# Fitting a helical minibinder to a bacterial CoA pyrophosphatase

The site on this bacterial CoA pyrophosphatase poses a mixed chemical problem. Its loops and strands present aromatic rings, positive charges and backbone groups, so a binder must cover greasy surfaces while finding partners for polar ones. The starting design is a highly charged, two-helix minibinder of 64 residues.

Target sequence: MTLTQRLRRLHEEGHAREVEQRDESDFAGAELRPAAVLAAITERERPGFLLIHRPSNMRSHPGQVAFPGGKIDPGEDAVEAALREAHEELGIPASDVTVIGTSDVYRTGSGYAITPVIAVVPPDIELSPSPTEVAAWFEAPVDFVFDPGNHTLHSGFWQGQERRYTEILWQEHRIWGVTAGIISNLARRIAW

Starting binder: QTRREKLREELREVDEEIVKVFARMDERERRGGSEEDDDANDKDLEYLEDLLGEREYLKRMLSQ

All structures and outcomes here are computed, and none is measured. Each candidate is made from, and compared with, the best design so far, called the parent. Changes always refer to binder positions.

## E49L/E56M/R60N

On the binder's second helix, Glu49 forms a salt bridge with target Arg163 but lies near the like-charged target Glu24. Binder Glu56 rests on target Gly156, Phe157 and Trp158, while binder Arg60 touches target His154 and pairs with Glu167, close to Arg174. What happens when all three become neutral?

The candidate ranks far worse and is dropped. No reliable pose emerges, so new contacts cannot be described. Losing the salt bridges may matter, but no single change can be blamed.

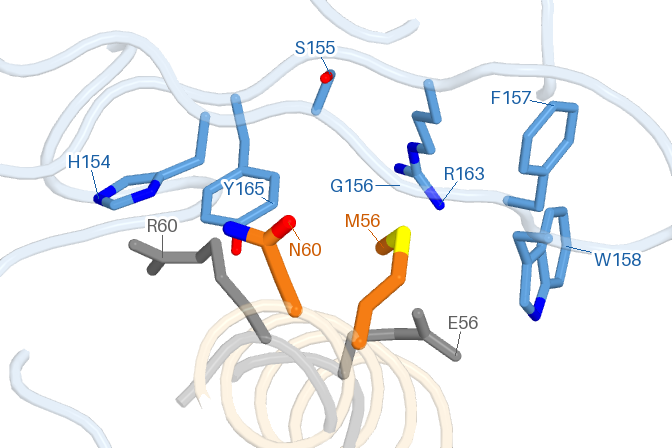
E56M and R60N near target His154, Phe157 and Trp158, with old side chains gray, new ones orange and target residues blue. Throughout, dashed lines are the polar contacts of just the one model drawn; only those that persist from model to model count as bonds in the text.

## D50W

Binder Asp50, also on the second helix, lies against target Gln64 and hydrogen-bonds to its backbone. How does tryptophan fare here?

Computed binding goes up, and this candidate becomes the parent. The indole spreads across target Met58, His61, Pro62, Gly63, Gln64 and Trp176. Covering this broad patch probably outweighs the lost hydrogen bond.

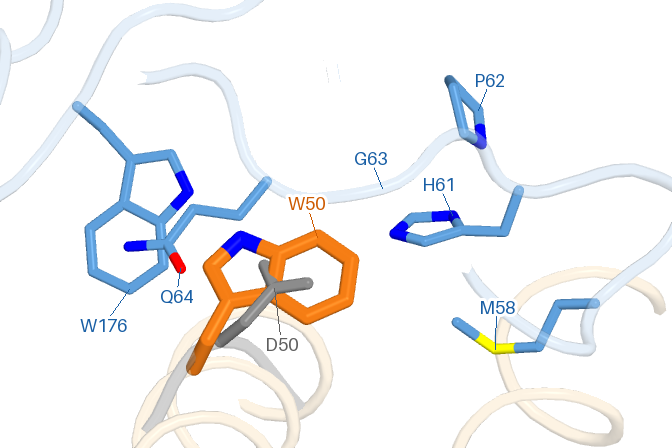
D50W beside target Met58, His61, Pro62, Gly63, Gln64 and Trp176.

## E10S/E49D/E56D

Glu10, on the binder's first helix, hydrogen-bonds to target His61. Binder Glu49 still sits between target Arg163 and Glu24, and binder Glu56 touches target Trp158. What does shortening all three do?

The candidate ranks higher, and all three changes carry forward. Ser10 keeps the hydrogen bond and also packs against target His61. Asp49 retains its salt bridge, escapes target Glu24 and gains hydrogen bonds to target Trp158, while Asp56 touches target Gly156 and Trp158. Shorter side chains may place their polar groups better, though the credit cannot be divided.

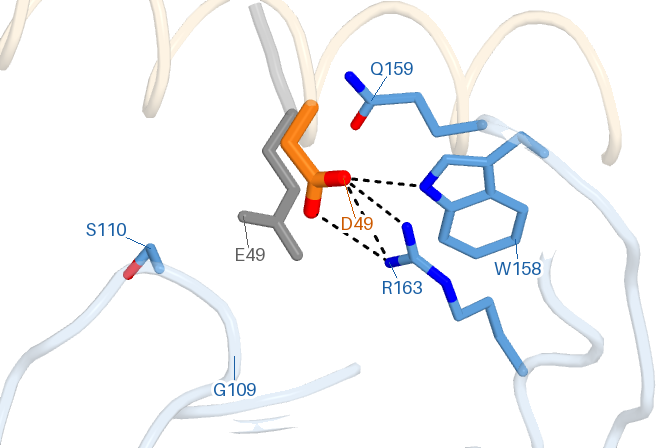
E49D with target Ser110, Trp158, Gln159 and Arg163.

## L52G

Binder Leu52 leans from the second helix onto target Trp158 and Gln159. What follows if its side chain is removed?

The change is predicted to be harmful, so leucine stays. Glycine only grazes target Trp158. Lost nonpolar contact is the likely cost, and glycine's flexibility may also weaken the helix.

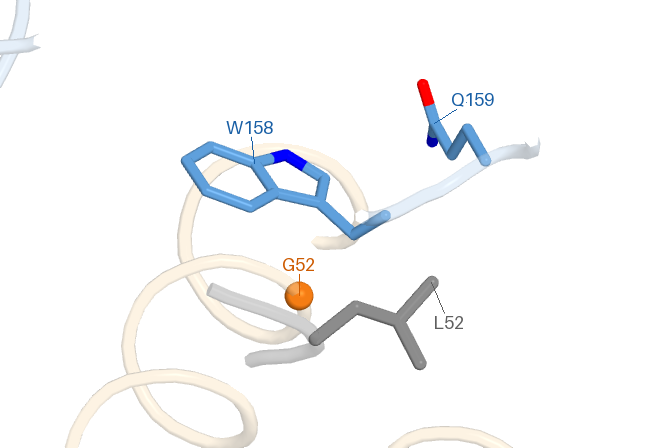
L52G next to target Trp158 and Gln159.

## E17M/W50F/L52I

Glu17, on the binder's first helix, hydrogen-bonds to target Asn57 and touches Met58. Binder Trp50 now covers target Met58, Gly63, Gln64 and Trp176, and binder Leu52 meets target Trp158 and Gln159. How do methionine, phenylalanine and isoleucine compare?

Computed binding falls sharply, and the parent stands. Met17 touches target Asn57 and Met58 without a hydrogen bond, Phe50 misses target Met58, and Ile52 loses target Gln159. Each surrenders something, so the damage may be shared.

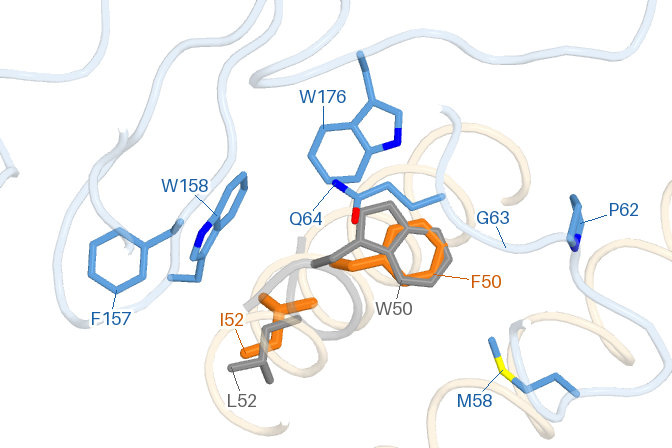
W50F and L52I with target Met58, Gln64, Trp158 and Trp176.

## W50Y

Binder Trp50 spans the patch from target Met58 to Trp176. What does tyrosine make of the same spot?

It ranks lower and is not kept. Tyr50 hydrogen-bonds to the backbone of target Gln64 and packs against Gln64 and Trp176, but leaves Met58 and Gly63. As with aspartate, a backbone hydrogen bond seems a poor substitute for the indole's reach.

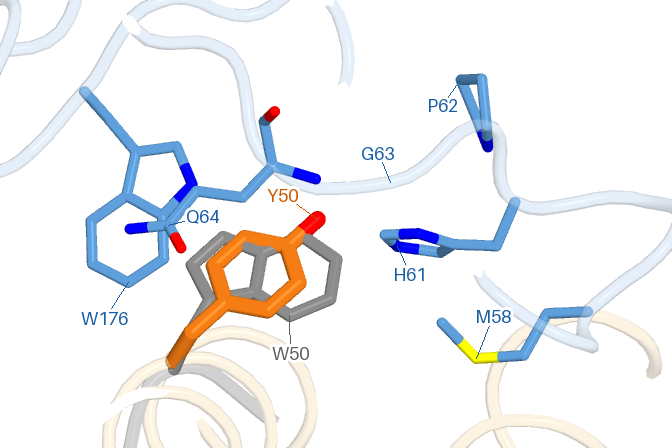
W50Y among target Met58, Gly63, Gln64 and Trp176.

## E46R/D49H

On the second helix, binder Glu46 only brushes target Ser110 and Tyr112, while binder Asp49 bonds with target Trp158 and Arg163. What is the effect of replacing both acids?

The pair is predicted to be very harmful and is discarded. Arg46 settles against target Ser110 and Tyr112, but His49 merely touches target Trp158, without the hydrogen bonds or salt bridge. Those losses are a plausible cause, although the added positive charge could contribute.

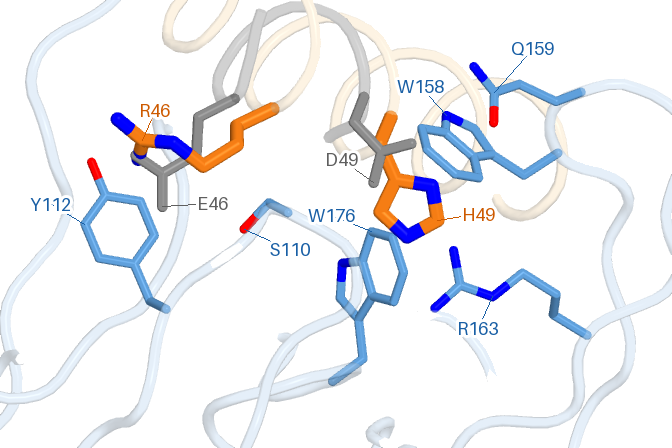
E46R and D49H near target Ser110, Tyr112, Trp158 and Arg163.

## D56F

Binder Asp56 lies against target Gly156 and Trp158. How does phenylalanine do beside that aromatic neighbor?

Computed binding goes down, so aspartate remains. Phe56 touches the same target residues, and the contacts do not explain the drop. A bulky ring may simply fit this strand less comfortably.

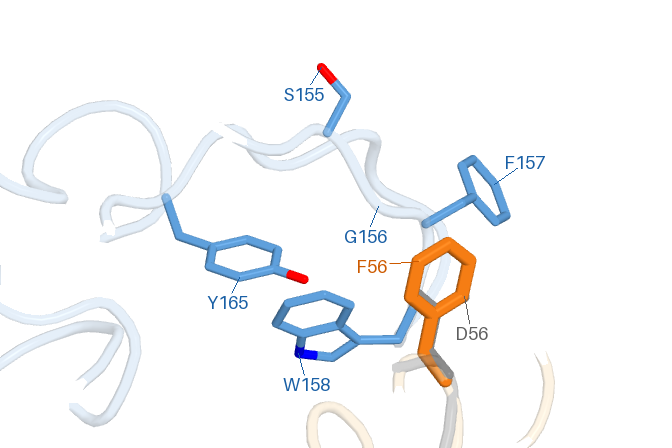
D56F alongside target Gly156, Phe157 and Trp158.

## E17F

Binder Glu17 hydrogen-bonds to target Asn57 and rests on Met58. What comes of putting a ring there?

The candidate ranks worse than the parent and is set aside. Phe17 packs against both target residues but, like methionine earlier, makes no hydrogen bond. This suggests that target Asn57 prefers a polar partner.

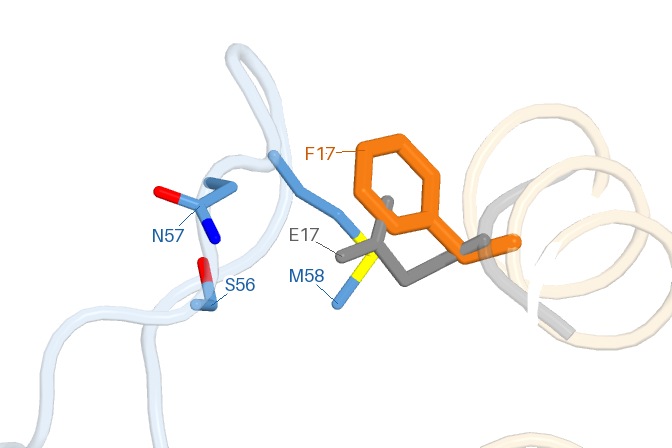
E17F beside target Ser56, Asn57 and Met58.

## D49F/W50Y

Binder Asp49 engages target Trp158 and Arg163, and neighboring Trp50 covers target Met58, Gly63, Gln64 and Trp176. What happens with phenylalanine and tyrosine side by side?

This candidate ranks far lower, and neither change is kept. Phe49 trades its polar bonds for contact with target Gly109 and Ser110. Tyr50 hydrogen-bonds to the backbone of target Pro62 but again misses Met58. Since W50Y alone costs less, losing Asp49 probably adds to the harm.

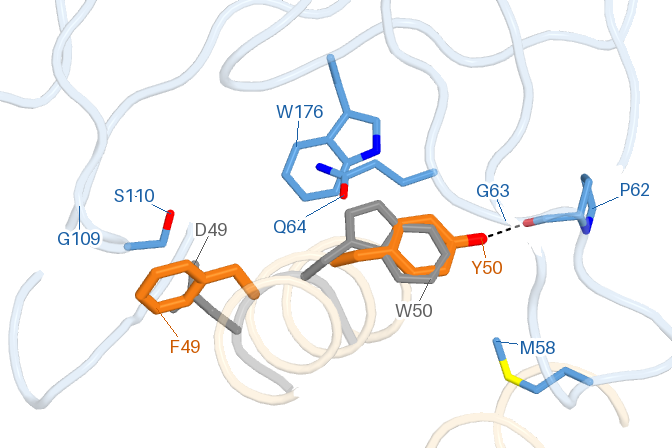
D49F and W50Y with target Met58, Pro62, Gly109, Ser110 and Trp176.

## R60L

Near the end of the second helix, binder Arg60 makes only glancing contact with target His154, Ser155 and Tyr165. How does leucine compare?

Computed binding drops steeply, so arginine stays. Leu60 just grazes target Ser155, and binder Ser10 loses its hold on target His61. The sparse local contacts do not explain so large an effect. Arginine's reach or charge may help position the binder, which would also fit the earlier candidate containing R60N.

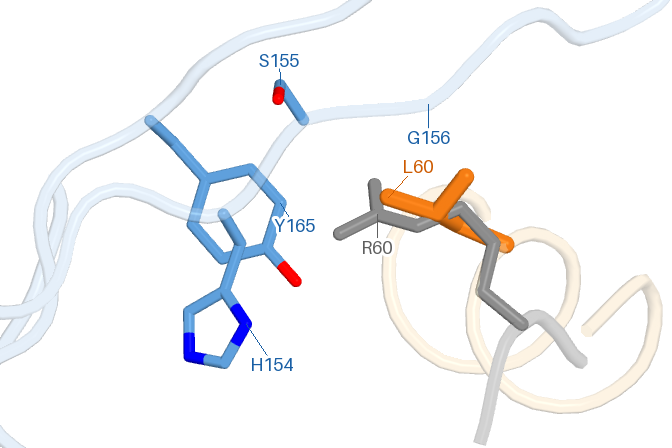
R60L near target His154, Ser155, Gly156 and Tyr165.

## V14I/L58I

Val14, on the binder's first helix, touches target Met58 and His61, and Leu58, on its second, also meets target His61. What does isoleucine do at both positions?

The pair is predicted to be harmless but brings no gain, so the parent is retained. Ile14 keeps both contacts, while Ile58 has only a faint one with target His61. Similar nonpolar side chains appear to be tolerated here.

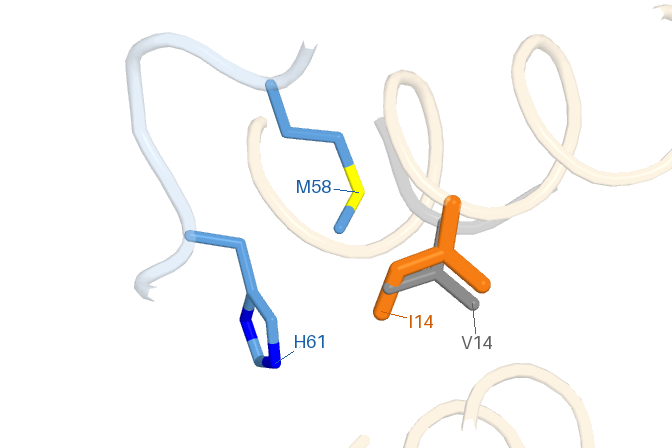
V14I against target Met58 and His61.

## Q1M/R30K

Neither Gln1, at the binder's tip, nor Arg30, on its first helix, has any lasting contact with the target. What results from changing them to methionine and lysine?

The candidate ranks better and becomes the new parent. Met1 and Lys30 also make no persistent contact, so the interface offers no explanation. An indirect effect on the modelled fold is possible.

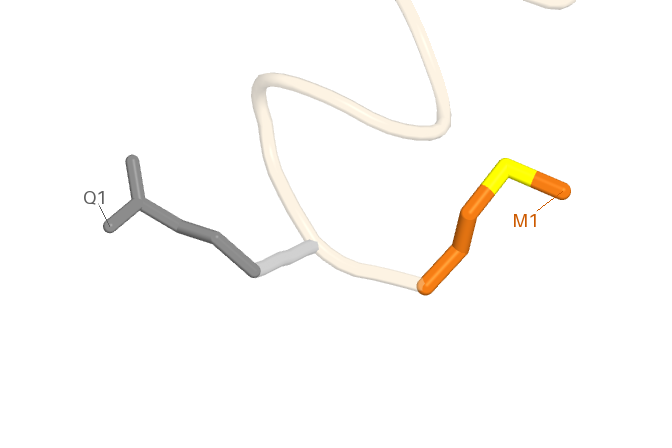
Q1M, with the old binder laid onto the new pose and no target residue near enough to draw.

## D39E/D56S

On the second helix, binder Asp39 forms a salt bridge with target Lys71. In this parent, binder Asp56 touches target Trp158 and hydrogen-bonds to the backbone of Phe157. How do a longer acid and a small neutral residue fare?

Computed binding is essentially unchanged, and the changes are not adopted. Glu39 keeps the salt bridge and adds packing on target Lys71, while Ser56 still touches target Trp158 without the hydrogen bond. Unless the effects cancel, position 56 does not seem to need a charge.

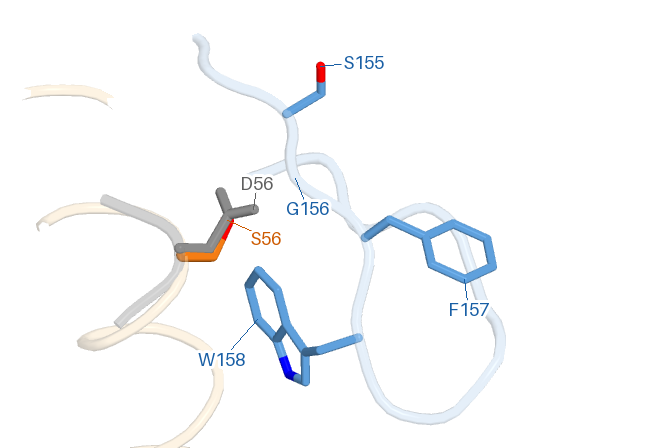
D56S beside target Gly156, Phe157 and Trp158.

## V19K/D37E

Binder Val19 and Asp37, on the first and second helices respectively, have no regular partners on the target. What do lysine and glutamate do there?

The candidate ranks level with the parent, which stays. Neither new side chain engages the target consistently, probably explaining the indifference.

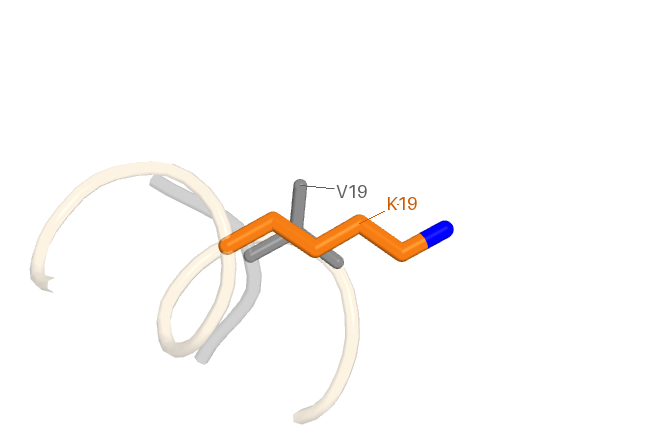
V19K, with no target residue near enough to draw.

## D15K/L52Y

Asp15, on the binder's first helix, makes no stable target contact, while binder Leu52 rests on target Trp158 and Gln159. What follows from a charge reversal at one and a ring at the other?

The ranking hardly moves, and the parent is kept. Lys15 stays out of the interface, and Tyr52 covers the same target residues as leucine. Taken with the glycine result, this suggests that position 52 needs enough bulk to reach both.

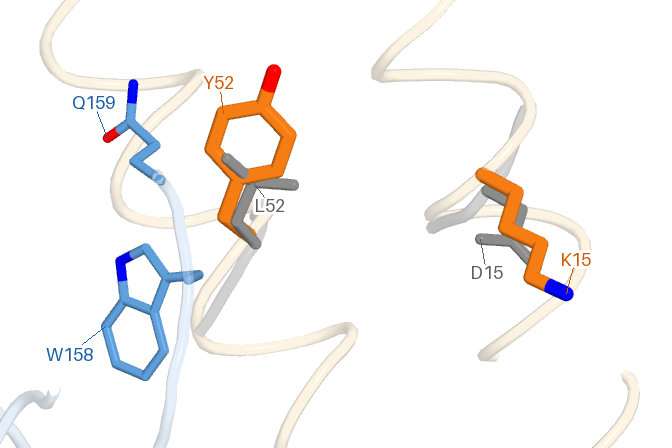
D15K and L52Y, with target Trp158 and Gln159.

## What the predictions favor

The best design overall is the Q1M/R30K candidate, which also carries D50W and E10S/E49D/E56D. It ranks far better than the start, and its interface is predicted with confidence.

Final binder: MTRREKLRESLREVDEEIVKVFARMDEREKRGGSEEDDDANDKDLEYLDWLLGERDYLKRMLSQ

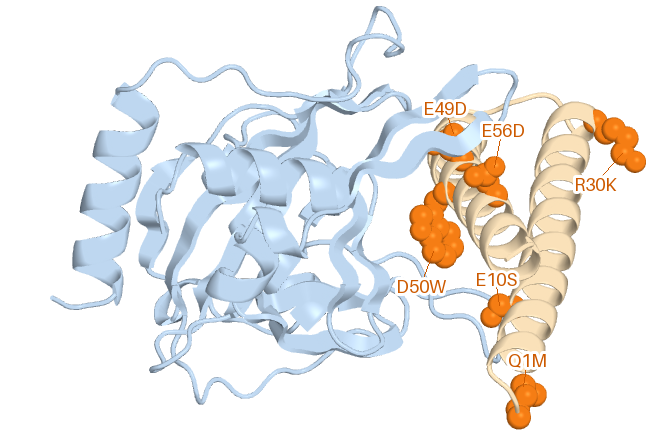
The final complex, with the target pale blue, the binder pale orange and side chains that differ from the start as orange spheres.

On the second helix, the predictions favor tryptophan at position 50, reaching from target Met58 to Trp176. Beside it they favor aspartate at 49 to engage target Arg163 and Trp158, although that change is never tested alone. Position 52 suits leucine or tyrosine against target Trp158 and Gln159, and position 56 suits a small polar residue. Arginine is preferred at 60, where it hydrogen-bonds to target Tyr165 in the final model.

Around the target loop from Asn57 to His61, the favored binder offers hydrogen-bonding Ser10, Glu13 and Glu17, with nonpolar side chains at 14, 51 and 58. Binder acids at 39, 42 and 54 pair with target Lys71, Arg33 and Arg174 respectively, though none is ever replaced with a non-acid.

The predictions argue against smaller rings at binder position 50, glycine at 52, phenylalanine at 17 or 56, and leucine at 60. Every candidate lacking an acid at 49 also ranks far lower, always in company with other changes. Added nonpolar bulk is favored where it covers a broad patch of the target, while the polar contacts around that patch appear worth preserving.